# Designing a minibinder for a YceI-like protein

The target is a lipid/polyisoprenoid-binding YceI-like domain-containing protein from Bacteroidota.

Target sequence: MKKSVLFISLVVLSFAGMAQKYMTQSGTIKFFSETPVENIEAVNNQVSTVLNAENGELVFSLLIKAFVFEKALMQEHFNEKYMESDQFPKSTFKGKLLDFSLDQLSSEFTDFKVKGELTIHGVTKEIEIVAQLKLEGDQIVAKSNFTVEVADYEIKIPSAVRENIAKTIEITVNADYEPYGK

Starting binder: NKEELEKEFEILKKIKRASREAYLELMMNFDDSDDDKRLDKLFSEYMIILYDIRQEMKEFEKNIDEKILEKIIKLMEKLIKVLAEIIEIIEKR

Co-folded model of the target and the binder:
Amino acid sequence: MKKSVLFISLVVLSFAGMAQKYMTQSGTIKFFSETPVENIEAVNNQVSTVLNAENGELVFSLLIKAFVFEKALMQEHFNEKYMESDQFPKSTFKGKLLDFSLDQLSSEFTDFKVKGELTIHGVTKEIEIVAQLKLEGDQIVAKSNFTVEVADYEIKIPSAVRENIAKTIEITVNADYEPYGK
Amino acid sequence: NKEELEKEFEILKKIKRASREAYLELMMNFDDSDDDKRLDKLFSEYMIILYDIRQEMKEFEKNIDEKILEKIIKLMEKLIKVLAEIIEIIEKR
Repeated sequence: MKKSVLFISLVVLSFAGMAQKYMTQSGTIKFFSETPVENIEAVNNQVSTVLNAENGELVFSLLIKAFVFEKALMQEHFNEKYMESDQFPKSTFKGKLLDFSLDQLSSEFTDFKVKGELTIHGVTKEIEIVAQLKLEGDQIVAKSNFTVEVADYEIKIPSAVRENIAKTIEITVNADYEPYGK
Repeated sequence: NKEELEKEFEILKKIKRASREAYLELMMNFDDSDDDKRLDKLFSEYMIILYDIRQEMKEFEKNIDEKILEKIIKLMEKLIKVLAEIIEIIEKR
């Protein structure tokens, strides 16, 4: 045990030492789809995200299977039938806050355009959205709300229910970033 | 004893956090849309193992047990091997 923990520590420590980077232990992504039959809502509290405050670079990574639904059958269908999470286990975003500098942040939310590549269901699309960021102590608090089209990501909806499923999904993002690499 | 197990668990939590920093740094500086599907699979494998580690860590918090801690250590070894493989591929570029 001591050898394994020491080896693991030495390998991981070789990656330390980034400056002006902010990471959260668990970001939150919620999606919501309103349908005539049943509203579909899920939350993923295990989102990994980093912000490079020097240049505004931004990465999100999350496991599709970490989305939690109220109904277990809906969660099973989401993973097996819609997202095919065994084949496409993760979703990612890689992009940048446009015209970002840390000096622009205050205790009040400031809007920033975010541009980058969103990958869902193995399909990559460039998006441009707005996020709000503020300082709260030594943390950066970030939020965003935007929509995605189900068809843009080749997610198939069975024909029997297609007319009753919303074609757009509302995405809500919340992240509290802490500085790291100290 | 339980005190020793808890100390090792706290070290493993710090290692998990540092591995996520490394993972996100690798992802930020490398485009997983590159031609090498092997890297995309490795990035996905990291997330899968991390999820399993989190589940076992929750179980350890409910029941401080050496067998659970040993499972976490084995999963962490797999996680670090995945990161090492990603680094090796990136360094050859």

All structures and effects on binding described here are computed predictions, not laboratory measurements.

1. The starting binder, our initial incumbent, receives E21I/E25M/F30W/L50F. In helix 1, E21 lies against target M23 and Y180, and E25 forms a salt bridge with target K21. Loop residue F30 makes a backbone hydrogen bond to target K94, and L50 in helix 2 grazes target S48. The variant shows poorer predicted binding. I21 adds target V50, but the salt bridge and binder R20's hydrogen bonds to the target backbone disappear, perhaps outweighing that gain.

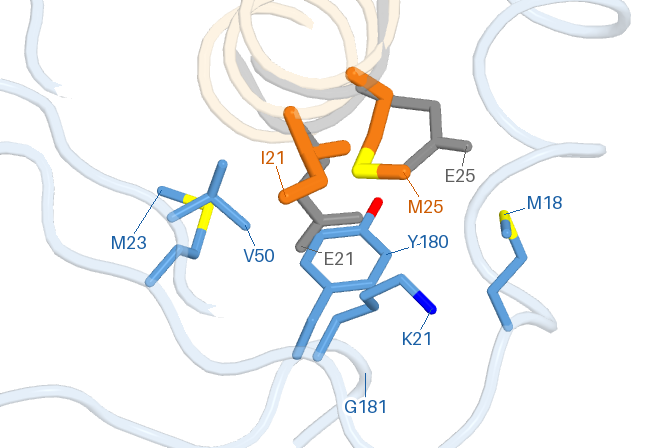
E21I and E25M near target K21, M23, V50 and Y180, with old side chains gray, new ones orange and target residues blue. Here and below, any dashes link polar atoms that lie close in one sampled model; a bond that most other predictions lack is treated as absent in the text.

2. E21M/L24N/D40L/L50M includes L24 in helix 1, nestled against target M23, S48, T49 and V50, and D40 in helix 2, paired with target K90. The modelled bond with the target is much weaker than in the incumbent. No reliable pose emerges; losing both a hydrophobic anchor and a charge pair is a plausible cause.

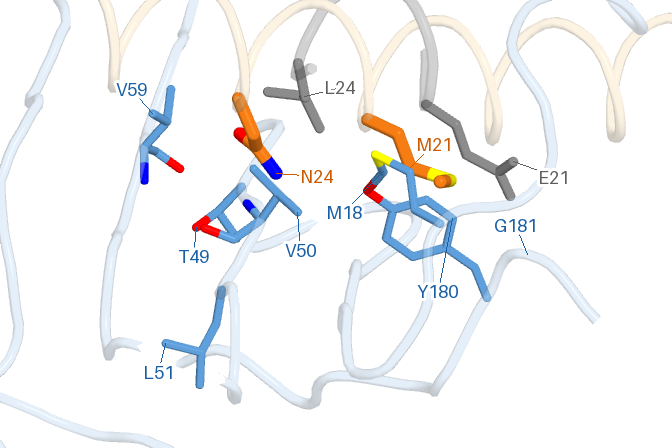
L24N and E21M, overlaid on the incumbent's pose, near target T49, V50 and Y180.

3. In I11K/E21I/L50P/M76F, I11 of helix 1 brushes target V5 and S9, while M76 of helix 3 meets target I8. Predicted affinity falls sharply. I21 and F76 keep their predecessors' partners, so suspicion falls on P50, since proline interrupts a helix's backbone hydrogen bonding.

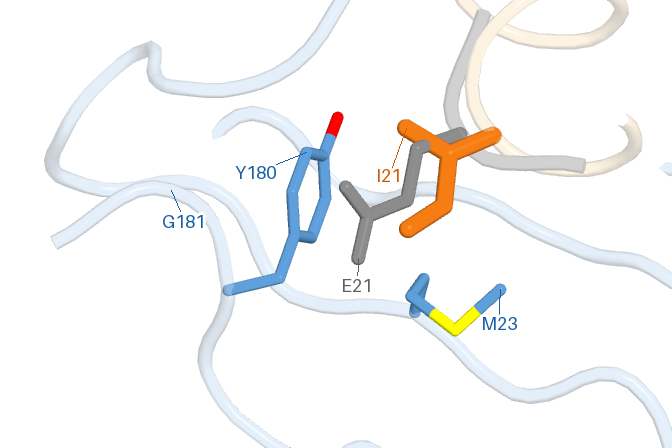
E21I beside target M23 and Y180.

4. A22E/D31L/F43L/M47G alters A22 in helix 1, which touches target F15, and loop residue D31, which has no steady partner. In helix 2, F43 skims target K90 and M47 rests on target S61 and L62. Computed binding is far weaker, with no dependable pose. A charge beside an aromatic ring may be costly, as may a flexible glycine that removes packing.

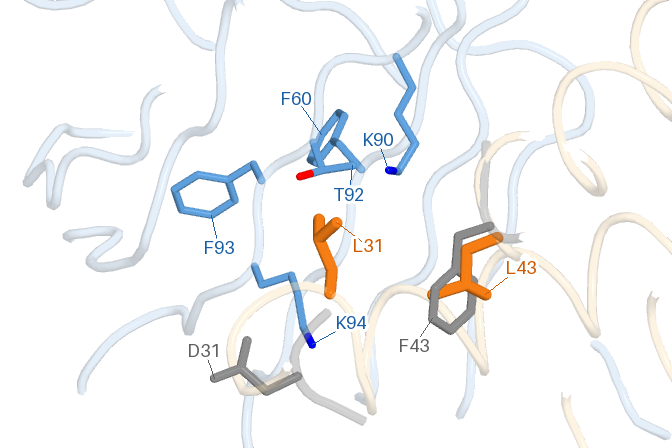
D31L and F43L, overlaid on the incumbent's pose, near target K90, T92 and K94.

5. E8K/R20Y/D40E/E77K replaces R20 in helix 1, hydrogen-bonded to target T24, Q25 and S48, and E77 in helix 3, which contacts target S4 and I8. E8 grazes target M1. The variant shows much poorer predicted binding. The pose shifts: Y20 remains engaged, but E40 hardly reaches target K90 and K77 loses its partners, suggesting weakened anchoring at separate sites.

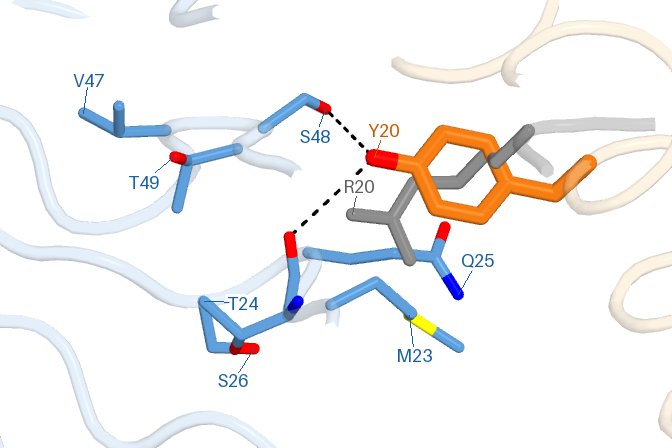
R20Y among target M23, T24, Q25 and S48.

6. In S19W/F43E/Y51W/E77A, S19 of helix 1 lightly touches target V12, and Y51 of helix 2 lies against target Q46, L63 and A66. The bond is expected to be much weaker than in the incumbent. E43 gains a salt bridge to target K90, but W51 loses Q46, and W19 and A77 find no steady partners. One new charge pair apparently cannot offset the other changes.

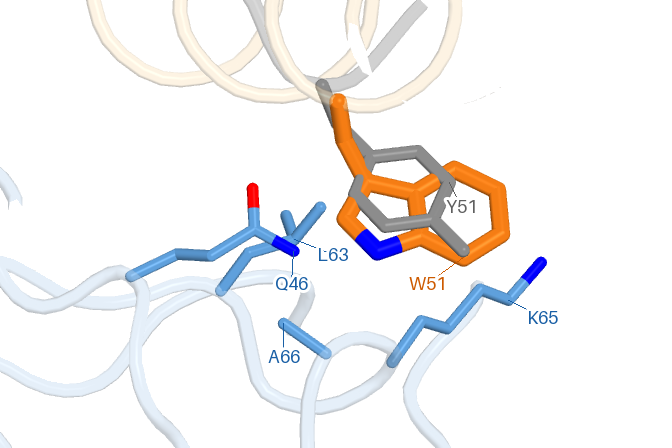
Y51W near target Q46, L63 and A66.

7. E25D/S44T/Q55E/L69A shortens the partner of target K21. In helix 2, S44 hydrogen-bonds to target K90 and Q55 grazes target Q46; L69 in helix 3 has no stable target contact. Modelled affinity drops steeply. The binder shifts, and D25 meets target Y180 instead of K21. Aspartate may be too short for the original pairing, while A69 could loosen the binder's fold.

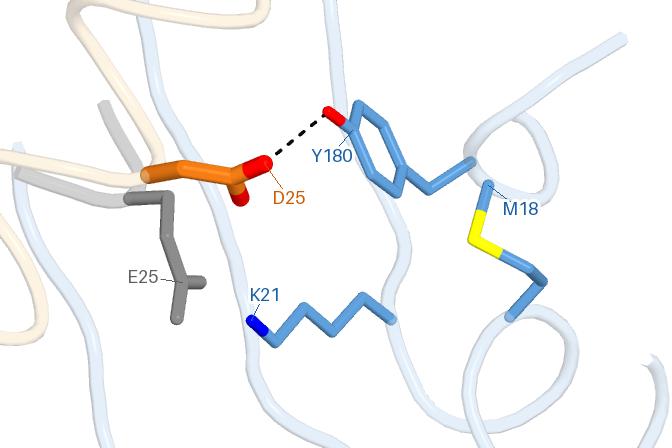
E25D with target M18, K21 and Y180.

8. R17Q/E21L/Y23L/M47L includes two further helix 1 residues: R17, against target M23 and Q25, and Y23, hydrogen-bonded to target S61. Predicted binding is weaker. L21 adds target V50 and L47 moves toward target L63 and K90, but both L23 and L47 largely let go of S61. That loss may contribute, as leucine has no hydroxyl to offer.

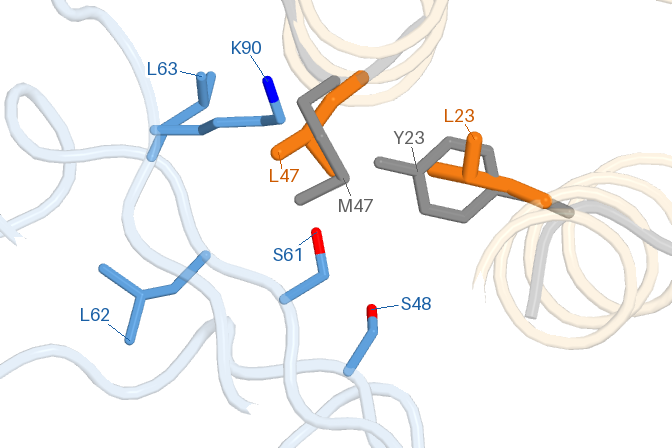
M47L and Y23L around target S61, L62, L63 and K90.

9. E25R/Y51W/R54V/I87L removes R54 of helix 2, hydrogen-bonded to target Q46, and I87 of helix 3, against target F15. The variant shows essentially unchanged predicted binding and is not carried forward. In a shifted pose, V54 and L87 disengage, while R25 bonds to target Y180, W51 reaches target K65, and binder K16 and R20 bond to Q46. These replacements may balance the losses.

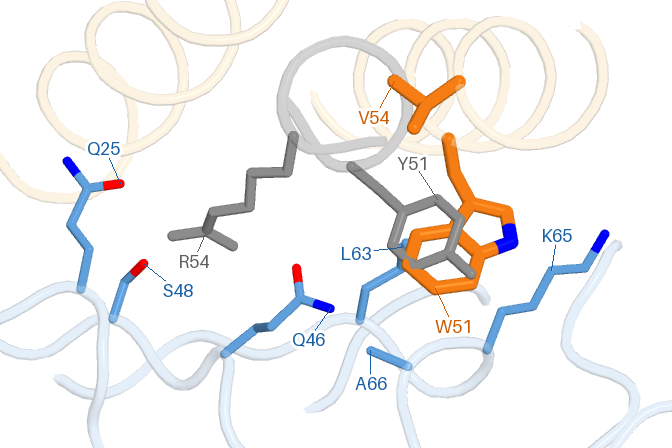
Y51W and R54V near target Q46, L63, K65 and A66.

10. R17Q/E21I/A22E/M28V includes M28, late in helix 1, which spreads across target V50, N52, E57, L58 and V59. The computed bond is far weaker than in the incumbent, and no trustworthy pose forms. Valine probably cannot span methionine's patch, though A22E, seen again here, is also suspect.

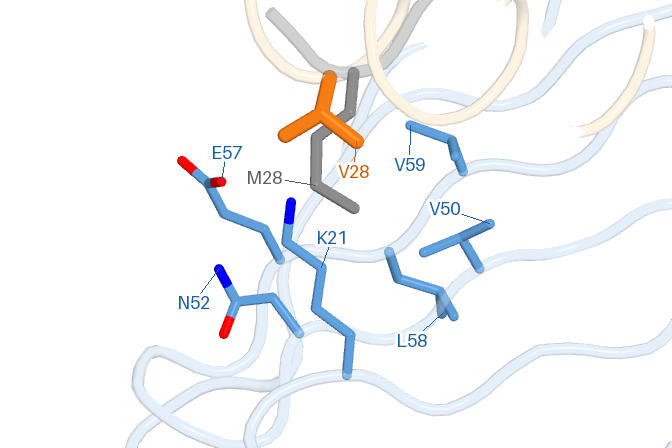
M28V near target V50, E57, L58 and V59.

11. R17D/E25F/I48F/R54S changes the partners of target M23, K21 and Q46, along with I48 in helix 2, which rests on target P89. Predicted affinity falls heavily. Without a credible pose, contacts cannot explain this, although D17 might be repelled by target E178.

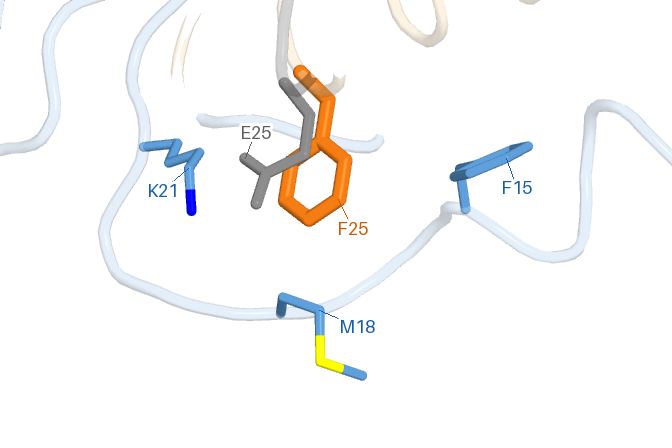
E25F near target F15, M18 and K21.

12. R17K/E21L/M27L/D32P revisits the residues facing target M23. M27 in helix 1 covers target V59, S61 and T92, while loop residue D32 has no steady partner. Modelled binding is stronger, and this variant becomes the incumbent. K17 pairs with target E178 and joins L21 against M23 and Y180; L27 retains V59 and T92. Better matching of charge and hydrophobicity may help, as may a loop stiffened by P32, but no edit is isolated.

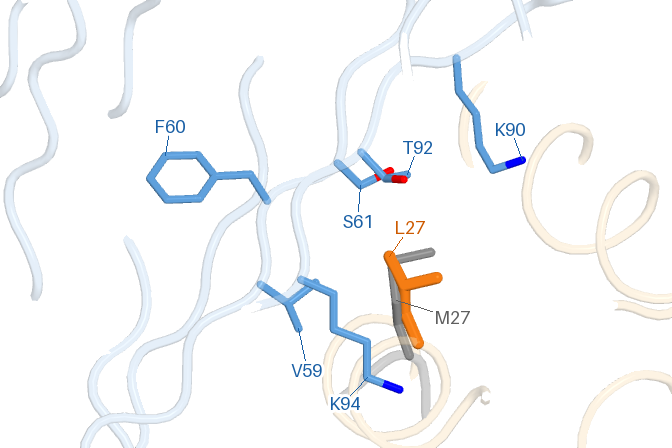
M27L near target V59, S61, T92 and K94.

13. L21I/S44L/Y51L/E70S alters the incumbent's contacts with target M23 and Y180 (L21), P89 and K90 (S44), and Q46, L63 and A66 (Y51). E70 in helix 3 pairs with target K2. The variant shows much poorer predicted binding and no settled pose. Losing the polar partner of K90 together with an aromatic ring may be responsible.

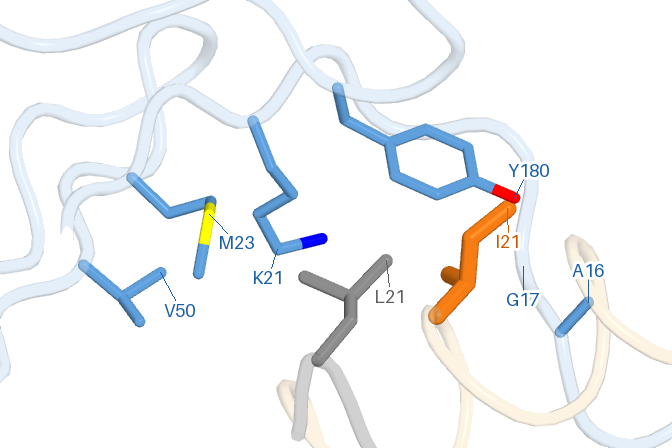
L21I near target M23, V50 and Y180.

14. R20F/L21F/Y23L/E70Y replaces residues that now bond to target T24 (R20), S61 (Y23) and K2 (E70), and enlarges L21. The predicted bond is about as strong as in the incumbent, which stays. F20 lies on target Q25 and S48, and F21 adds target K21 and V50. Broader packing seems to compensate for the lost polar bonds.

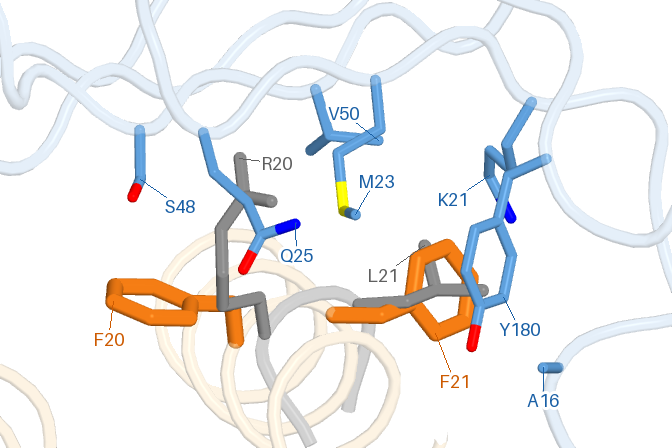
L21F and R20F near target M23, Q25, V50 and Y180.

15. Y51D/R54P/M76F/E77L changes the helix 2 pair at target Q46 and the helix 3 pair at target I8. Expected affinity drops sharply. D51 only brushes target L63, and the other new residues make no steady contact. Charge probably suits the L63/A66 patch poorly, and proline may distort helix 2.

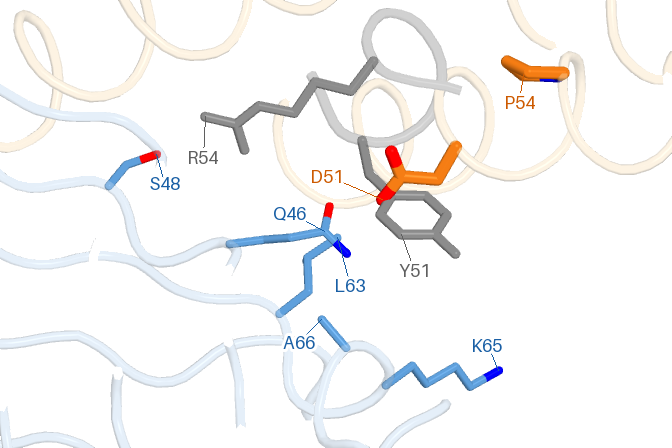
Y51D and R54P near target Q46, L63 and A66.

16. R20V/F30Y/D40E/S44D changes R20, which contacts target M23 and T24, F30 beside target K94, and D40 and S44, both bonded to target K90. Predicted binding is stronger, making this the incumbent. V20 fits against target M23 and Q25, Y30 keeps the backbone bond, and E40 and D44 both form salt bridges with K90. The paired acids may explain the gain, although D40E also appeared in the much weaker variant 5.

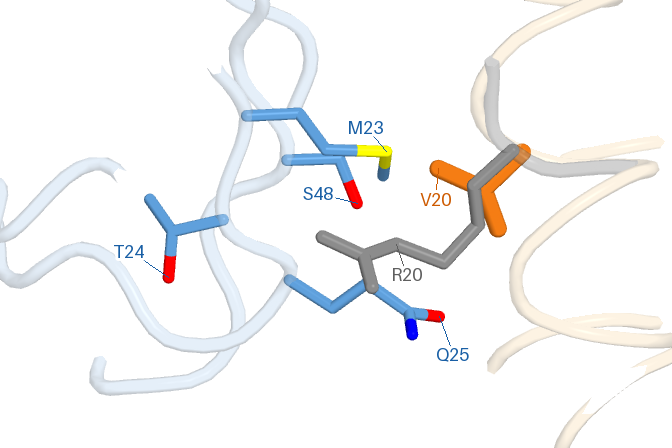
R20V beside target M23, T24, Q25 and S48.

17. V20Y/L26E/Y30R/Y51F revisits the partners of target M23, K94 and Q46, and replaces L26 in helix 1, now against target F15. The variant shows far poorer computed binding. The pose shifts, E26 leaves F15, F51 loses Q46, and binder K17 loses its packing. R30 pairs with target E57, which apparently cannot repay the lost hydrophobic contact.

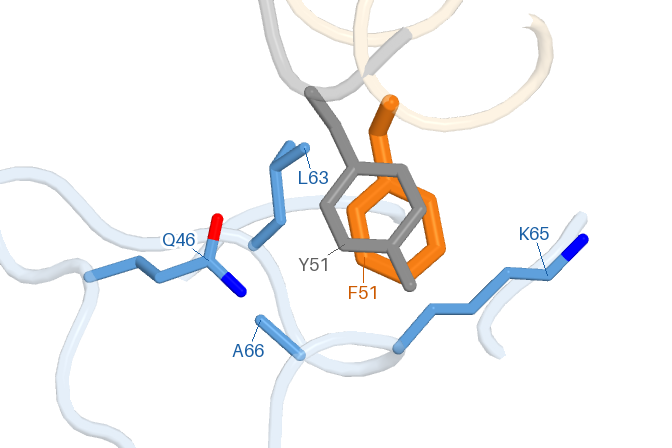
Y51F near target Q46, L63, K65 and A66.

The best design overall is variant 16, carrying R17K/R20V/E21L/M27L/F30Y/D32P/D40E/S44D.

Final binder: NKEELEKEFEILKKIKKASVLAYLELLMNYDPSDDDKRLEKLFDEYMIILYDIRQEMKEFEKNIDEKILEKIIKLMEKLIKVLAEIIEIIEKR

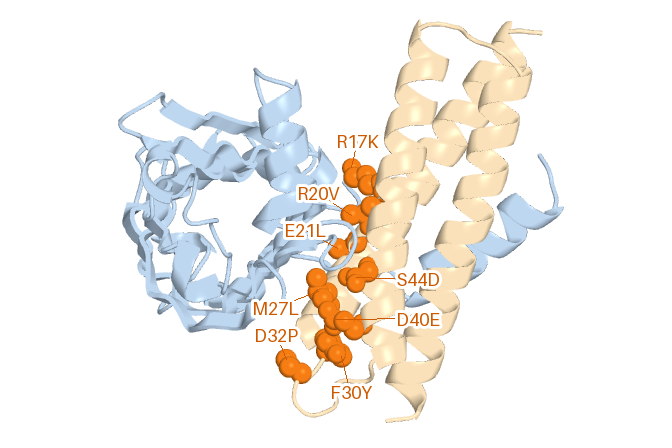
The final complex, with the target pale blue, the binder pale orange and side chains that differ from the start as orange spheres.

The predictions favor a largely hydrophobic helix 1 face: V20, L21 and L24 over the target's M23/V50/Y180 region, L27 and M28 around target V59, and uncharged residues at 22 and 26 toward target F15. Around this face, they favor K17 beside target Y180, E25 at target K21, and acids at 40 and 44 flanking target K90. Helix 2 supplies M47 and an aromatic residue at 51, most dependably tyrosine, around target L62, L63 and A66. In helix 3, I80 covers target I8 and V12. The polar bonds of Y23, E25 and R54 appear replaceable when other contacts compensate.

Since edits always come in groups, the cautions are inferences too. The predictions disfavor proline or glycine within helix 2, acids at 22, 26 or 51, tyrosine at 20, shrinking L24 or M28, and leucine in place of the polar partners of target K90.